# Designing a nanobody against a PriCT-2 domain-containing protein from Alistipes ihumii

Target sequence: MMYTDEISNEIRDASFLPKKKITEHKTMNPEYCFSLVETLVDELRKRKANIAENRSDRYAIGCSLASELKERGRAFFHTVSSLSAKYDARKCNRQYDRCLIHCDRYTLDTFFRYCKEAWLRW

Starting nanobody, numbered sequentially along the chain: QVQLVESGGGLVQAGGSLRLSCAASGSIFSINVMGWYRQAPGKERELVAAIFFNGKTYYADSVKGRFTISRDNAKNTVYLQMNSLKPEDTAVYYCNFTQLGTGPSDDPFLSYWGKGTPVTVSS

Structure prediction before any mutation:
Amino acid sequence: MMYTDEISNEIRDASFLPKKKITEHKTMNPEYCFSLVETLVDELRKRKANIAENRSDRYAIGCSLASELKERGRAFFHTVSSLSAKYDARKCNRQYDRCLIHCDRYTLDTFFRYCKEAWLRW
Amino acid sequence: QVQLVESGGGLVQAGGSLRLSCAASGSIFSINVMGWYRQAPGKERELVAAIFFNGKTYYADSVKGRFTISRDNAKNTVYLQMNSLKPEDTAVYYCNFTQLGTGPSDDPFLSYWGKGTPVTVSS
């Protein structure tokens, strides 16, 4: 399982890979979770912090949001994606549709890590 | 490190009120959530209310309309006003401070817990 070094597990590979250590899914209260994501997305918008410029980063964020929030995460994904000049609503919807199908091993931690990296720069 | 100091618990008759306070000090970052959890004997700890750094709030269904959470950002202090108390609200109440971390941890959040303050609501 852990053939990759700690650096690979910590940084960019983690942004695309599902969380490897899934022994027990600790359920965060769903409405608290929604409020936390909402608050973070609002802060990203306020600061104009574009965390989803690269296609691969955007897909990982989309899968992360979809894993926990399902359809409720779509509006958040649009907001985060809209901070890029490349934003196209139809493409964004199609990408989220794919995330809903392919997010099985993702958790919200991926989204939180992107927020953490952006926060370090604020 | 964040330190939490709780106060305000005690014994109260059903229908009464209590106000809990929790002051946070130490290494406080701008992206944080302060909140209250409770745990009754033999039960799992449950989230009661939370207030985010931007003032947005969350309440458990069991306390909506009776409890009000607020914060004073200048003092890094969270308050829980508990009105219309019921025997079912009897529990140890724990302050929680959760902030977005800066370290290399896999967990992007750092959480800190108070020691707990008992609340007993008698019939």
């Amino acid at each position: 399982m852990m053939y990759t070094d700690e650096i690979s597990n910590e940084i960019r590979d983690a942004s695309f890979l599902p969380k490897k250590k899934i022994t027990e899914h600790k359920t965060m209260n769903p409405e608290y979770c929604f409020s936390l994501v909402e608050t973070l997305v609002d802060e990203l918008r306020k600061r104009k912090a574009n965390i989803a410029e690269n296609r691969s980063d955007r897909y990982a964020i989309g899968c992360s949001l979809a894993s926990e929030l399902k359809e409720r995460g779509r509006a958040f994904f649009h907001t985060v994606s809209s901070l890029s000049a490349k934003y196209d609503a139809r493409k964004c919807n199609r990408q989220y549709d794919r995330c809903l199908i392919h997010c099985d091993r993702y958790t919200l931690d991926t989204f939180f890590r992107y927020c953490k990296e952006a926060w370090l720069r604020w | 490190q964040v330190q939490l100091v709780e106060s305000g618990g005690g014994l109260v008759q059903a229908g009464g009120s209590l106000r809990l306070s929790c002051a946070a000090s130490g290494s406080i970052f701008s992206i944080n959530v302060m909140g209250w959890y409770r745990q009754a004997p033999g039960k799992e700890r449950e989230l009661v209310a939370a207030i985010f750094f931007n003032g947005k709030t969350y309440y458990a269904d069991s306390v909506k309309g009776r409890f009000t959470i607020s914060r004073d950002n200048a003092k890094n202090t969270v308050y829980l006003q508990m009105n219309s108390l019921k025997p079912e609200d009897t529990a140890v109440y724990y302050c929680n401070f959760t902030q977005l971390g800066t370290g290399p941890s896999d967990d992007p959040f750092l959480s800190y817990w108070g020691k707990g303050t008992p609340v007993t609501v008698s019939s």

All structures and binding effects here are computed, not measured.

## CDR2 and CDR3 against the target's helices

The binder's Phe52, in CDR2, rests against target Tyr32, Ser35, Leu36 and Thr39. Is predicted binding diminished in the Phe52Trp variant? Yes, greatly. Tryptophan keeps Leu36 and Thr39 but leaves Tyr32 and Ser35, and binder residues 53, 56 and 58 also lose contacts. The larger ring probably crowds the site and displaces the loop.

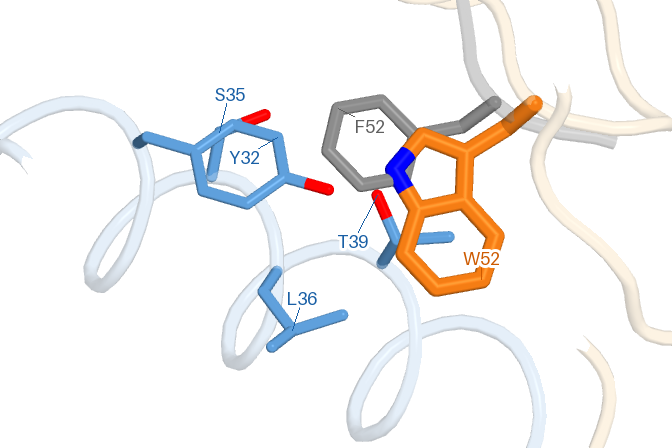
Phe52Trp beside target Tyr32, Ser35, Leu36 and Thr39, with the old side chain gray, the new one orange and target residues blue. Throughout, dashed lines are the polar contacts of just the one model drawn; only those that persist from model to model count as bonds in the text.

In CDR3, the binder's Leu100 lies against target Lys116 and Trp119. Is Leu100Phe likely to strengthen binding? Yes, likely, and it becomes the best design so far. Phenylalanine keeps those partners and also reaches target Leu40 and Cys115, apparently filling hydrophobic space that leucine leaves open.

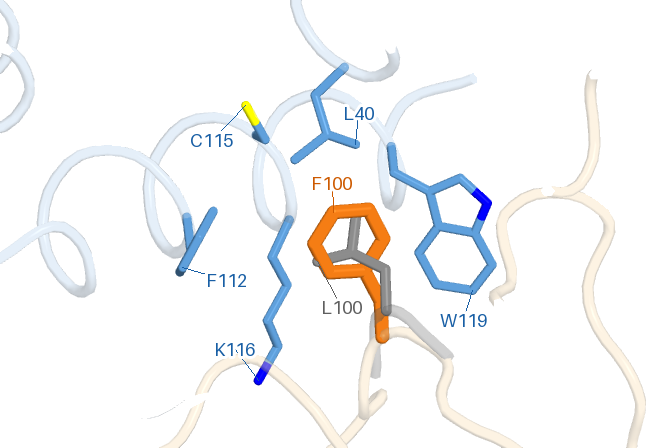
Leu100Phe with target Leu40, Cys115, Lys116 and Trp119.

The binder's Phe52 still covers the target's Tyr32–Thr39 patch. Might the Phe52Lys variant be expected to bind more poorly? Yes, much poorer binding is expected. No reliable binding arrangement emerges, plausibly because a charged group is costly to bury on this uncharged surface.

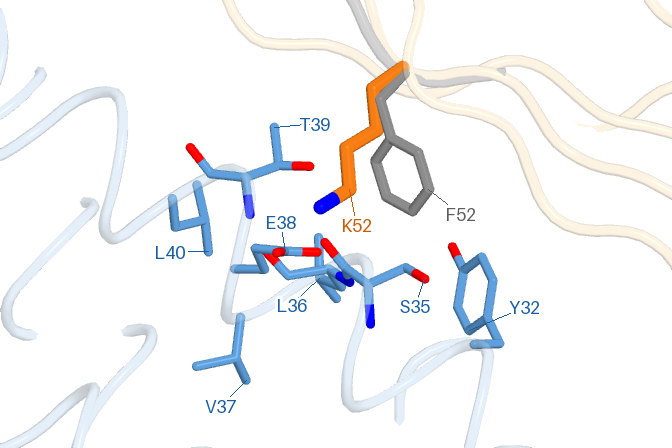
Phe52Lys near target Tyr32, Ser35, Leu36 and Thr39.

## The surfaces around the target's Trp119 and Tyr32

In CDR1, the binder's Phe29 touches target Trp119, while its Asn32 has no lasting partner. In which direction does Phe29Ser+Asn32Ile shift predicted affinity? Upward, and both substitutions are carried forward. Ser29 leaves the target, and Ile32 grazes target Leu36 and Trp119. Binder Phe53 gains Trp119 and Asn54 gains Thr39, while binder Ile31 and Phe109 lose Trp119 and Leu36, respectively. The loops may settle more favorably, but neither substitution can be credited alone.

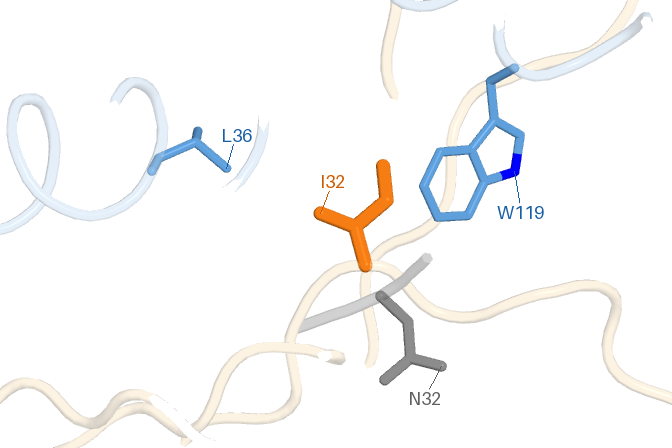
Asn32Ile with target Leu36 and Trp119.

Binder Ser30 meets target Trp119, Ala50 meets Tyr32, Phe100 occupies the Leu40–Trp119 pocket, and Phe109 meets Phe112. Would Ser30Met+Ala50Gly+Phe100His+Phe109Arg hurt how this binder sticks? Yes, it is predicted to hurt badly. Met30 adds target Lys116 and Leu120, but His100 loses Leu40, and Gly50 and Arg109 lose steady contact altogether. Weakening several nonpolar contacts at once probably outweighs the gain.

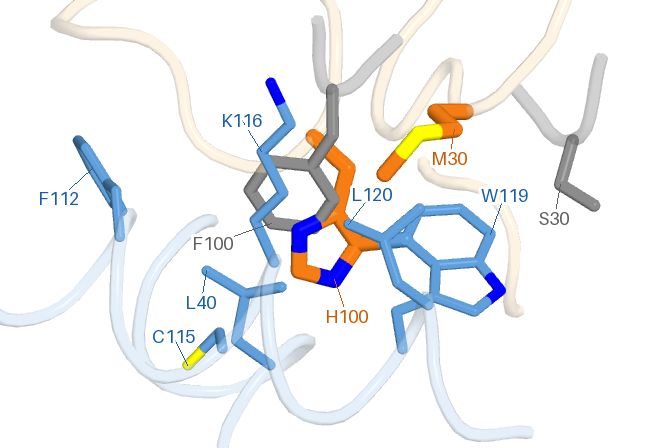
Phe100His and Ser30Met near target Leu40, Lys116, Trp119 and Leu120.

The binder's Phe52 spans target Tyr32, Ser35, Leu36 and Thr39. Does Phe52Leu make the modelled association less stable? No, stability is about the same, and phenylalanine stays. Leucine gives up Tyr32, but binder Val33 picks it up and Phe53 reaches target Leu40. A sufficiently large aliphatic side chain can apparently replace the ring.

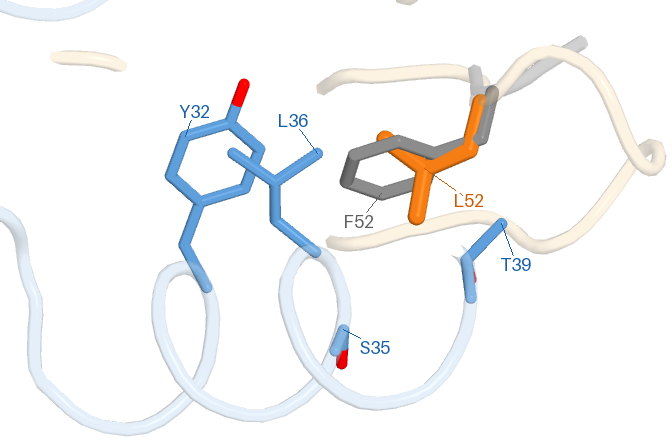
Phe52Leu with target Tyr32, Ser35, Leu36 and Thr39.

## CDR3 and the target's Lys116

Binder Ala50 touches target Tyr32, Asn54 touches Thr39, and Phe109 touches Phe112, while the Gly103 backbone hydrogen-bonds to Lys116. Is predicted binding diminished in the Ala50Pro+Asn54Met+Gly103Ile+Phe109Pro variant? Yes, sharply. The binder docks differently: Pro50 and Ile103 lack steady partners, Met54 moves to target Trp119, and Pro109 meets Met28, Leu108, Asp109 and Phe112. The prolines may distort the backbone, though no single cause is isolated.

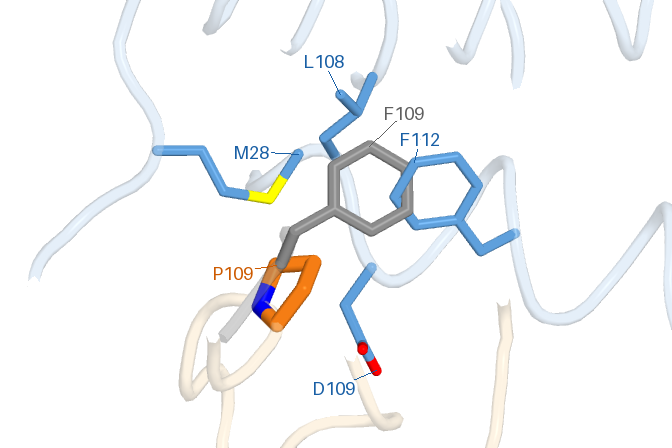
Phe109Pro with target Met28, Leu108, Asp109 and Phe112.

The binder's Thr98 has no steady contact, and its Gly103 bonds to target Lys116. Is Thr98Asp+Gly103Arg likely to strengthen binding? No, it probably weakens it greatly. In a different docking arrangement, Arg103 forms salt bridges with target Glu68 and Asp109, touches Met28 and bonds to the Lys26 backbone, while Asp98 has no partner. New salt bridges apparently cannot make up for disturbing the original fit.

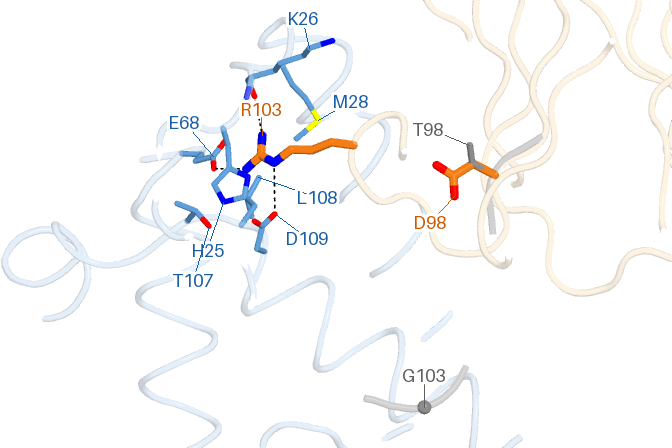
Gly103Arg and Thr98Asp near target Lys26, Met28, Glu68 and Asp109.

The binder's Phe100 sits among target Leu40, Cys115, Lys116 and Trp119. Might Phe100Arg be expected to bind more poorly? No, binding should be similar, and Phe100 stays. Arginine lies against target Trp119 and Trp122 and forms a salt bridge with Glu43, though it approaches the like-charged Arg47. Binder Asn54 and Gly101 gain hydrogen bonds as Phe52 and Phe53 lose contacts, so polar gains may offset lost packing.

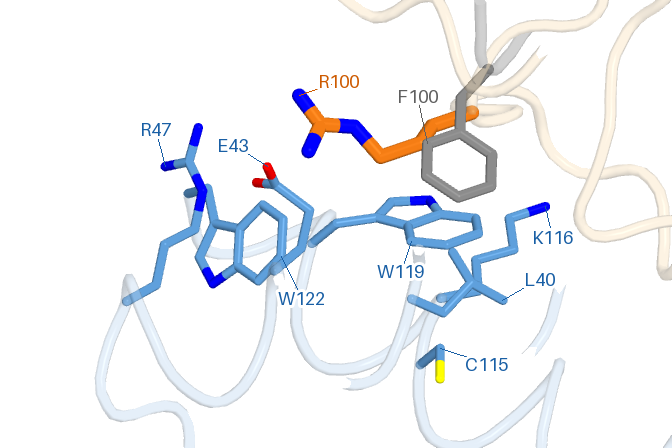
Phe100Arg with target Glu43, Arg47, Trp119 and Trp122.

Binder Ser29 and Pro104 have no steady partners, Thr102 brushes target Lys116, and Gly103 bonds to it. Which way does Ser29Phe+Thr102Ser+Gly103Glu+Pro104Asp move predicted affinity? Neither way appreciably, so none is kept. Phe29 and Asp104 stay clear of the target, and Glu103 touches its Leu120. Backbone bonds to Lys116 now come from binder Ser102 and Ser105, suggesting that the loop can hold this lysine in several ways.

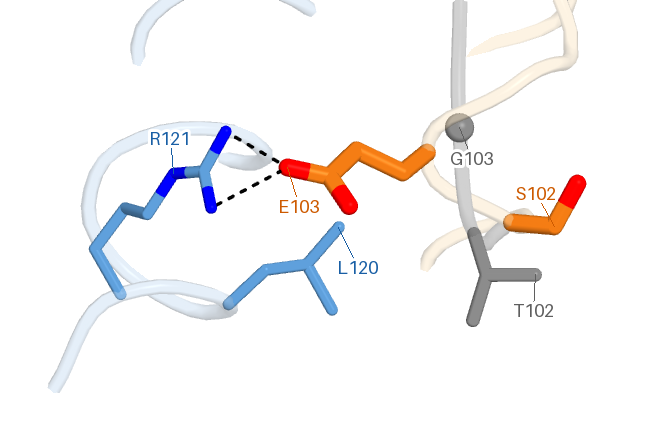
Gly103Glu and Thr102Ser near target Leu120 and Arg121.

## The rims at the target's Thr39 and Lys116

The binder's Asn54 leans on target Thr39. Would Asn54Gln hurt how the binder sticks? No, there is likely no real effect, and Asn54 stays. Glutamine hydrogen-bonds to target Thr39 and Glu43, but such bonds may do little more than replace bonds to water.

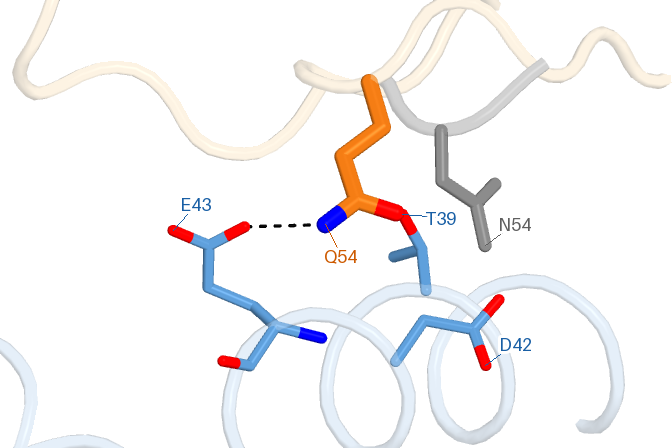
Asn54Gln with target Thr39, Asp42 and Glu43.

The binder's Gly103 holds target Lys116 through its backbone. Does Gly103Arg alone make the modelled association less stable? No, stability is about the same, and it is not adopted. The backbone bond survives, presumably because it needs no particular side chain. This points to Thr98Asp, alone or in combination, as the cause of the earlier pair's predicted loss.

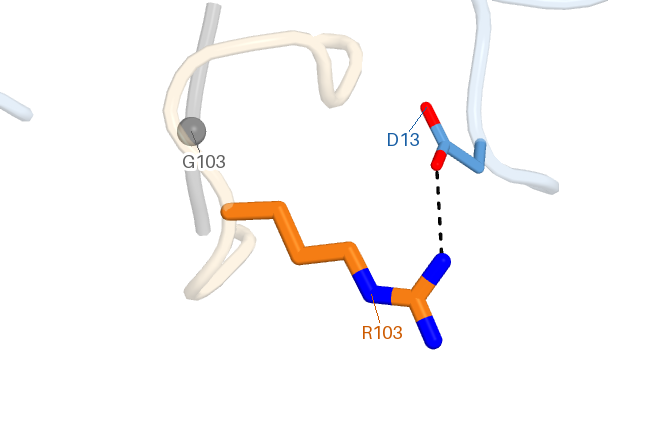
Gly103Arg with target Asp13.

Binder Asn54 touches target Thr39, Lys56 pairs with Glu38, Phe100 fills its pocket, and Pro108 meets Asp109, Phe112 and Arg113. Is predicted binding diminished in Asn54Glu+Lys56Arg+Phe100Gln+Pro108Val? Yes, severely. Glu54 pairs with target Lys46 but sits near the like-charged Asp42 and Glu43. Gln100 retains only Trp119, and binder Phe53 loses its packing. Repulsion and the emptied pocket probably outweigh Arg56's added salt bridge to target Asp42 and Val108's new contact with Lys116.

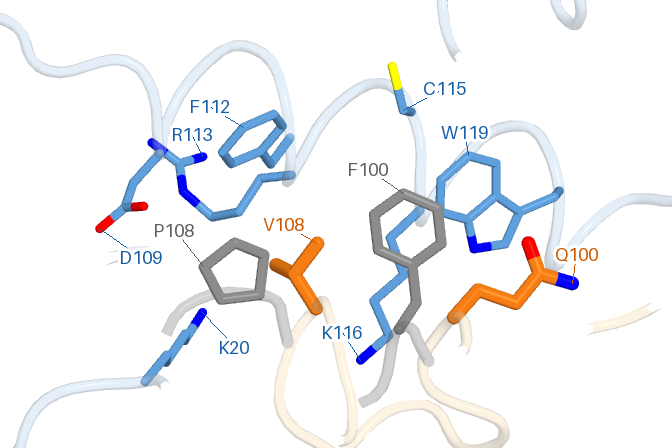
Pro108Val and Phe100Gln near target Phe112, Arg113, Lys116 and Trp119.

The binder's Thr102 skims target Lys116, and its Ser105 has no steady partner. Is Thr102Ile+Ser105Ala likely to strengthen binding? No, it probably weakens it. Both new residues only graze Lys116. Binder Phe52 and Phe53 lose packing, while Ile32 and Asn54 gain contacts. These mixed changes do not clearly explain the result.

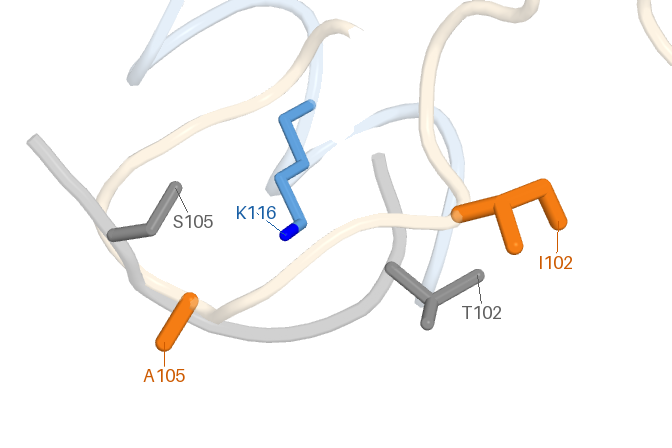
Ser105Ala and Thr102Ile with target Lys116.

Binder Phe52 covers the target's Tyr32–Thr39 patch, and Gly103 bonds to target Lys116. Might Phe52Val+Gly103Arg be expected to bind more poorly? Yes, far more poorly. Arg103 keeps the backbone bond, but Val52 reaches only Thr39. Since Gly103Arg alone is neutral, valine is the likely cause, seemingly too short for a space that leucine can fill.

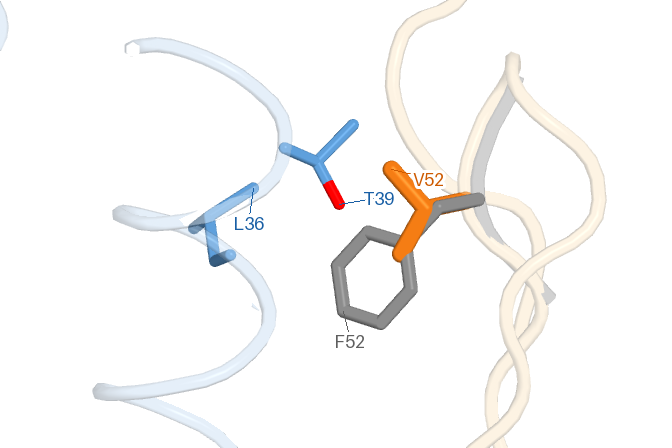
Phe52Val with target Leu36 and Thr39.

## From the target's Asn29 to its Glu43

The binder's Tyr58 hydrogen-bonds to target Asn29 and lies against Asn29, Glu31 and Tyr32, while its Gly103 bonds to Lys116. In which direction does Tyr58Phe+Gly103Ser shift affinity? Neither; affinity is likely unchanged, and the pair is set aside. Phe58 loses the hydrogen bond but keeps the packing, and Ser103 keeps the backbone bond. The ring seems to matter more than its hydroxyl.

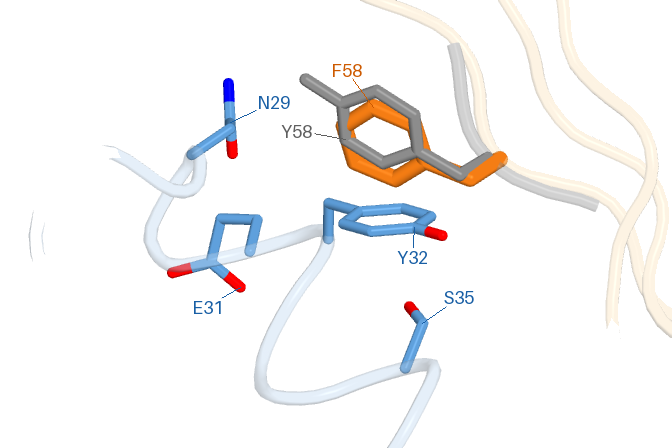
Tyr58Phe with target Asn29, Glu31, Tyr32 and Ser35.

Binder Phe53 touches target Thr39, Glu43 and Trp119. The backbones of binder Gly103 and Asp106 bond to target Lys116 and Arg113, respectively, and binder Ser111 has no steady partner. Would Phe53Leu+Gly103Arg+Asp106Pro+Ser111Asp hurt how the binder sticks? No, it should actually help, and this becomes the best design so far. Leu53 keeps only Glu43, Arg103 keeps its backbone bond, Pro106 trades Arg113 for target Ile22, and Asp111 forms a salt bridge with target Lys26. Binder Ile32, Val33 and Asn54 gain target Leu40, Tyr32 and Asp42, respectively. The wider CDR3 footprint may help, but the individual contributions are not separated.

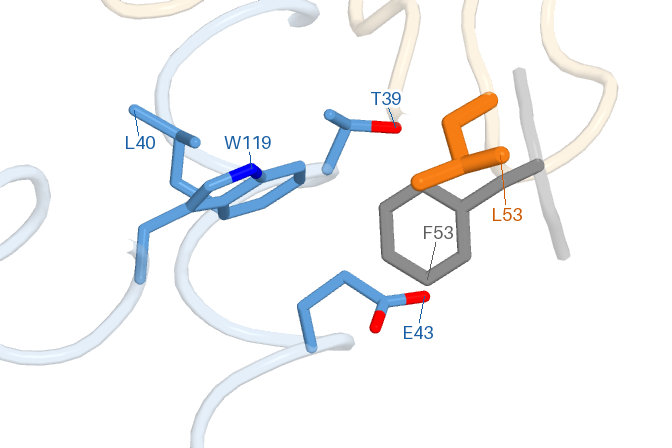
Phe53Leu with target Thr39, Leu40, Glu43 and Trp119.

Binder Ile32 now touches target Leu40 and Trp119, Thr98 hydrogen-bonds to Lys26, Phe100 fills its pocket, and Thr102 brushes Leu120. Does Ile32Asn+Thr98Lys+Phe100Leu+Thr102Ser make the modelled association less stable? Yes, much less stable. The binder docks differently: Asn32 moves to target Thr39, Leu100 to Glu43, and Lys98 and Ser102 make only glancing contacts. Undoing the Phe100 gain probably contributes, and Lys98 may be repelled by target Lys26.

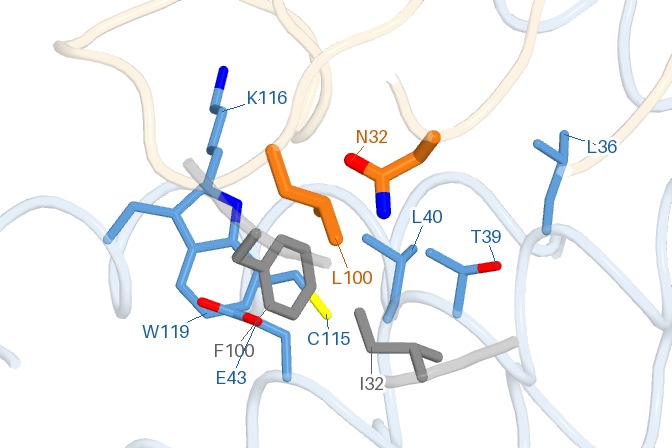
Phe100Leu and Ile32Asn near target Thr39, Leu40, Glu43 and Trp119.

## What this target favors

The best design overall carries Phe29Ser+Asn32Ile+Phe53Leu+Leu100Phe+Gly103Arg+Asp106Pro+Ser111Asp. It is predicted to bind far better than the starting nanobody, with a confidently modelled interface.

Final sequence: QVQLVESGGGLVQAGGSLRLSCAASGSISSIIVMGWYRQAPGKERELVAAIFLNGKTYYADSVKGRFTISRDNAKNTVYLQMNSLKPEDTAVYYCNFTQFGTRPSPDPFLDYWGKGTPVTVSS

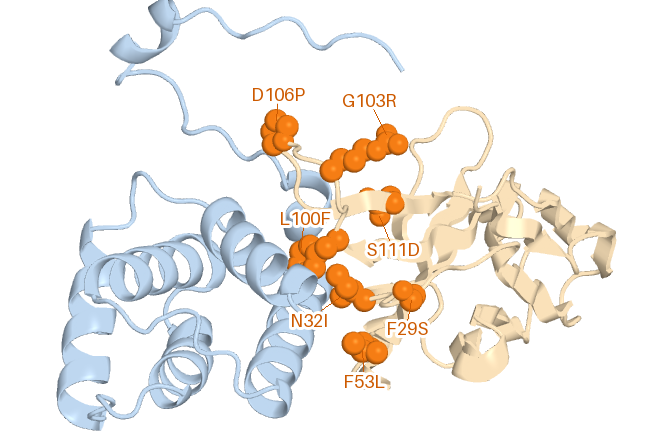
The final complex, with the target pale blue, the binder pale orange and side chains that differ from the start as orange spheres.

The predictions favor an interface anchored at binder positions 52 and 100. Position 52 needs a medium-to-large hydrophobic side chain, phenylalanine or leucine, against target Ser35 and Leu36. At position 100, phenylalanine beats leucine among target Leu40, Cys115, Lys116 and Trp119, and arginine does about as well through different contacts.

Around these anchors, the favored design places binder Ile32 on target Leu40 and Trp119, an aromatic ring at binder position 58 by target Asn29, and binder Pro108 and Phe109 on target Phe112. Binder Lys56 and Asp111 complement target Glu38 and Lys26. These supporting roles are less certain, since their substitutions come only in groups. Binder position 103 accepts glycine, serine or arginine while its backbone holds target Lys116, and position 54 accepts either neutral amide.

The predictions argue against tryptophan, lysine or valine at binder position 52. More tentatively, they disfavor a charge at 98, an acid at 54 beside target Asp42 and Glu43, and substitutions that strip away several hydrophobic contacts at once.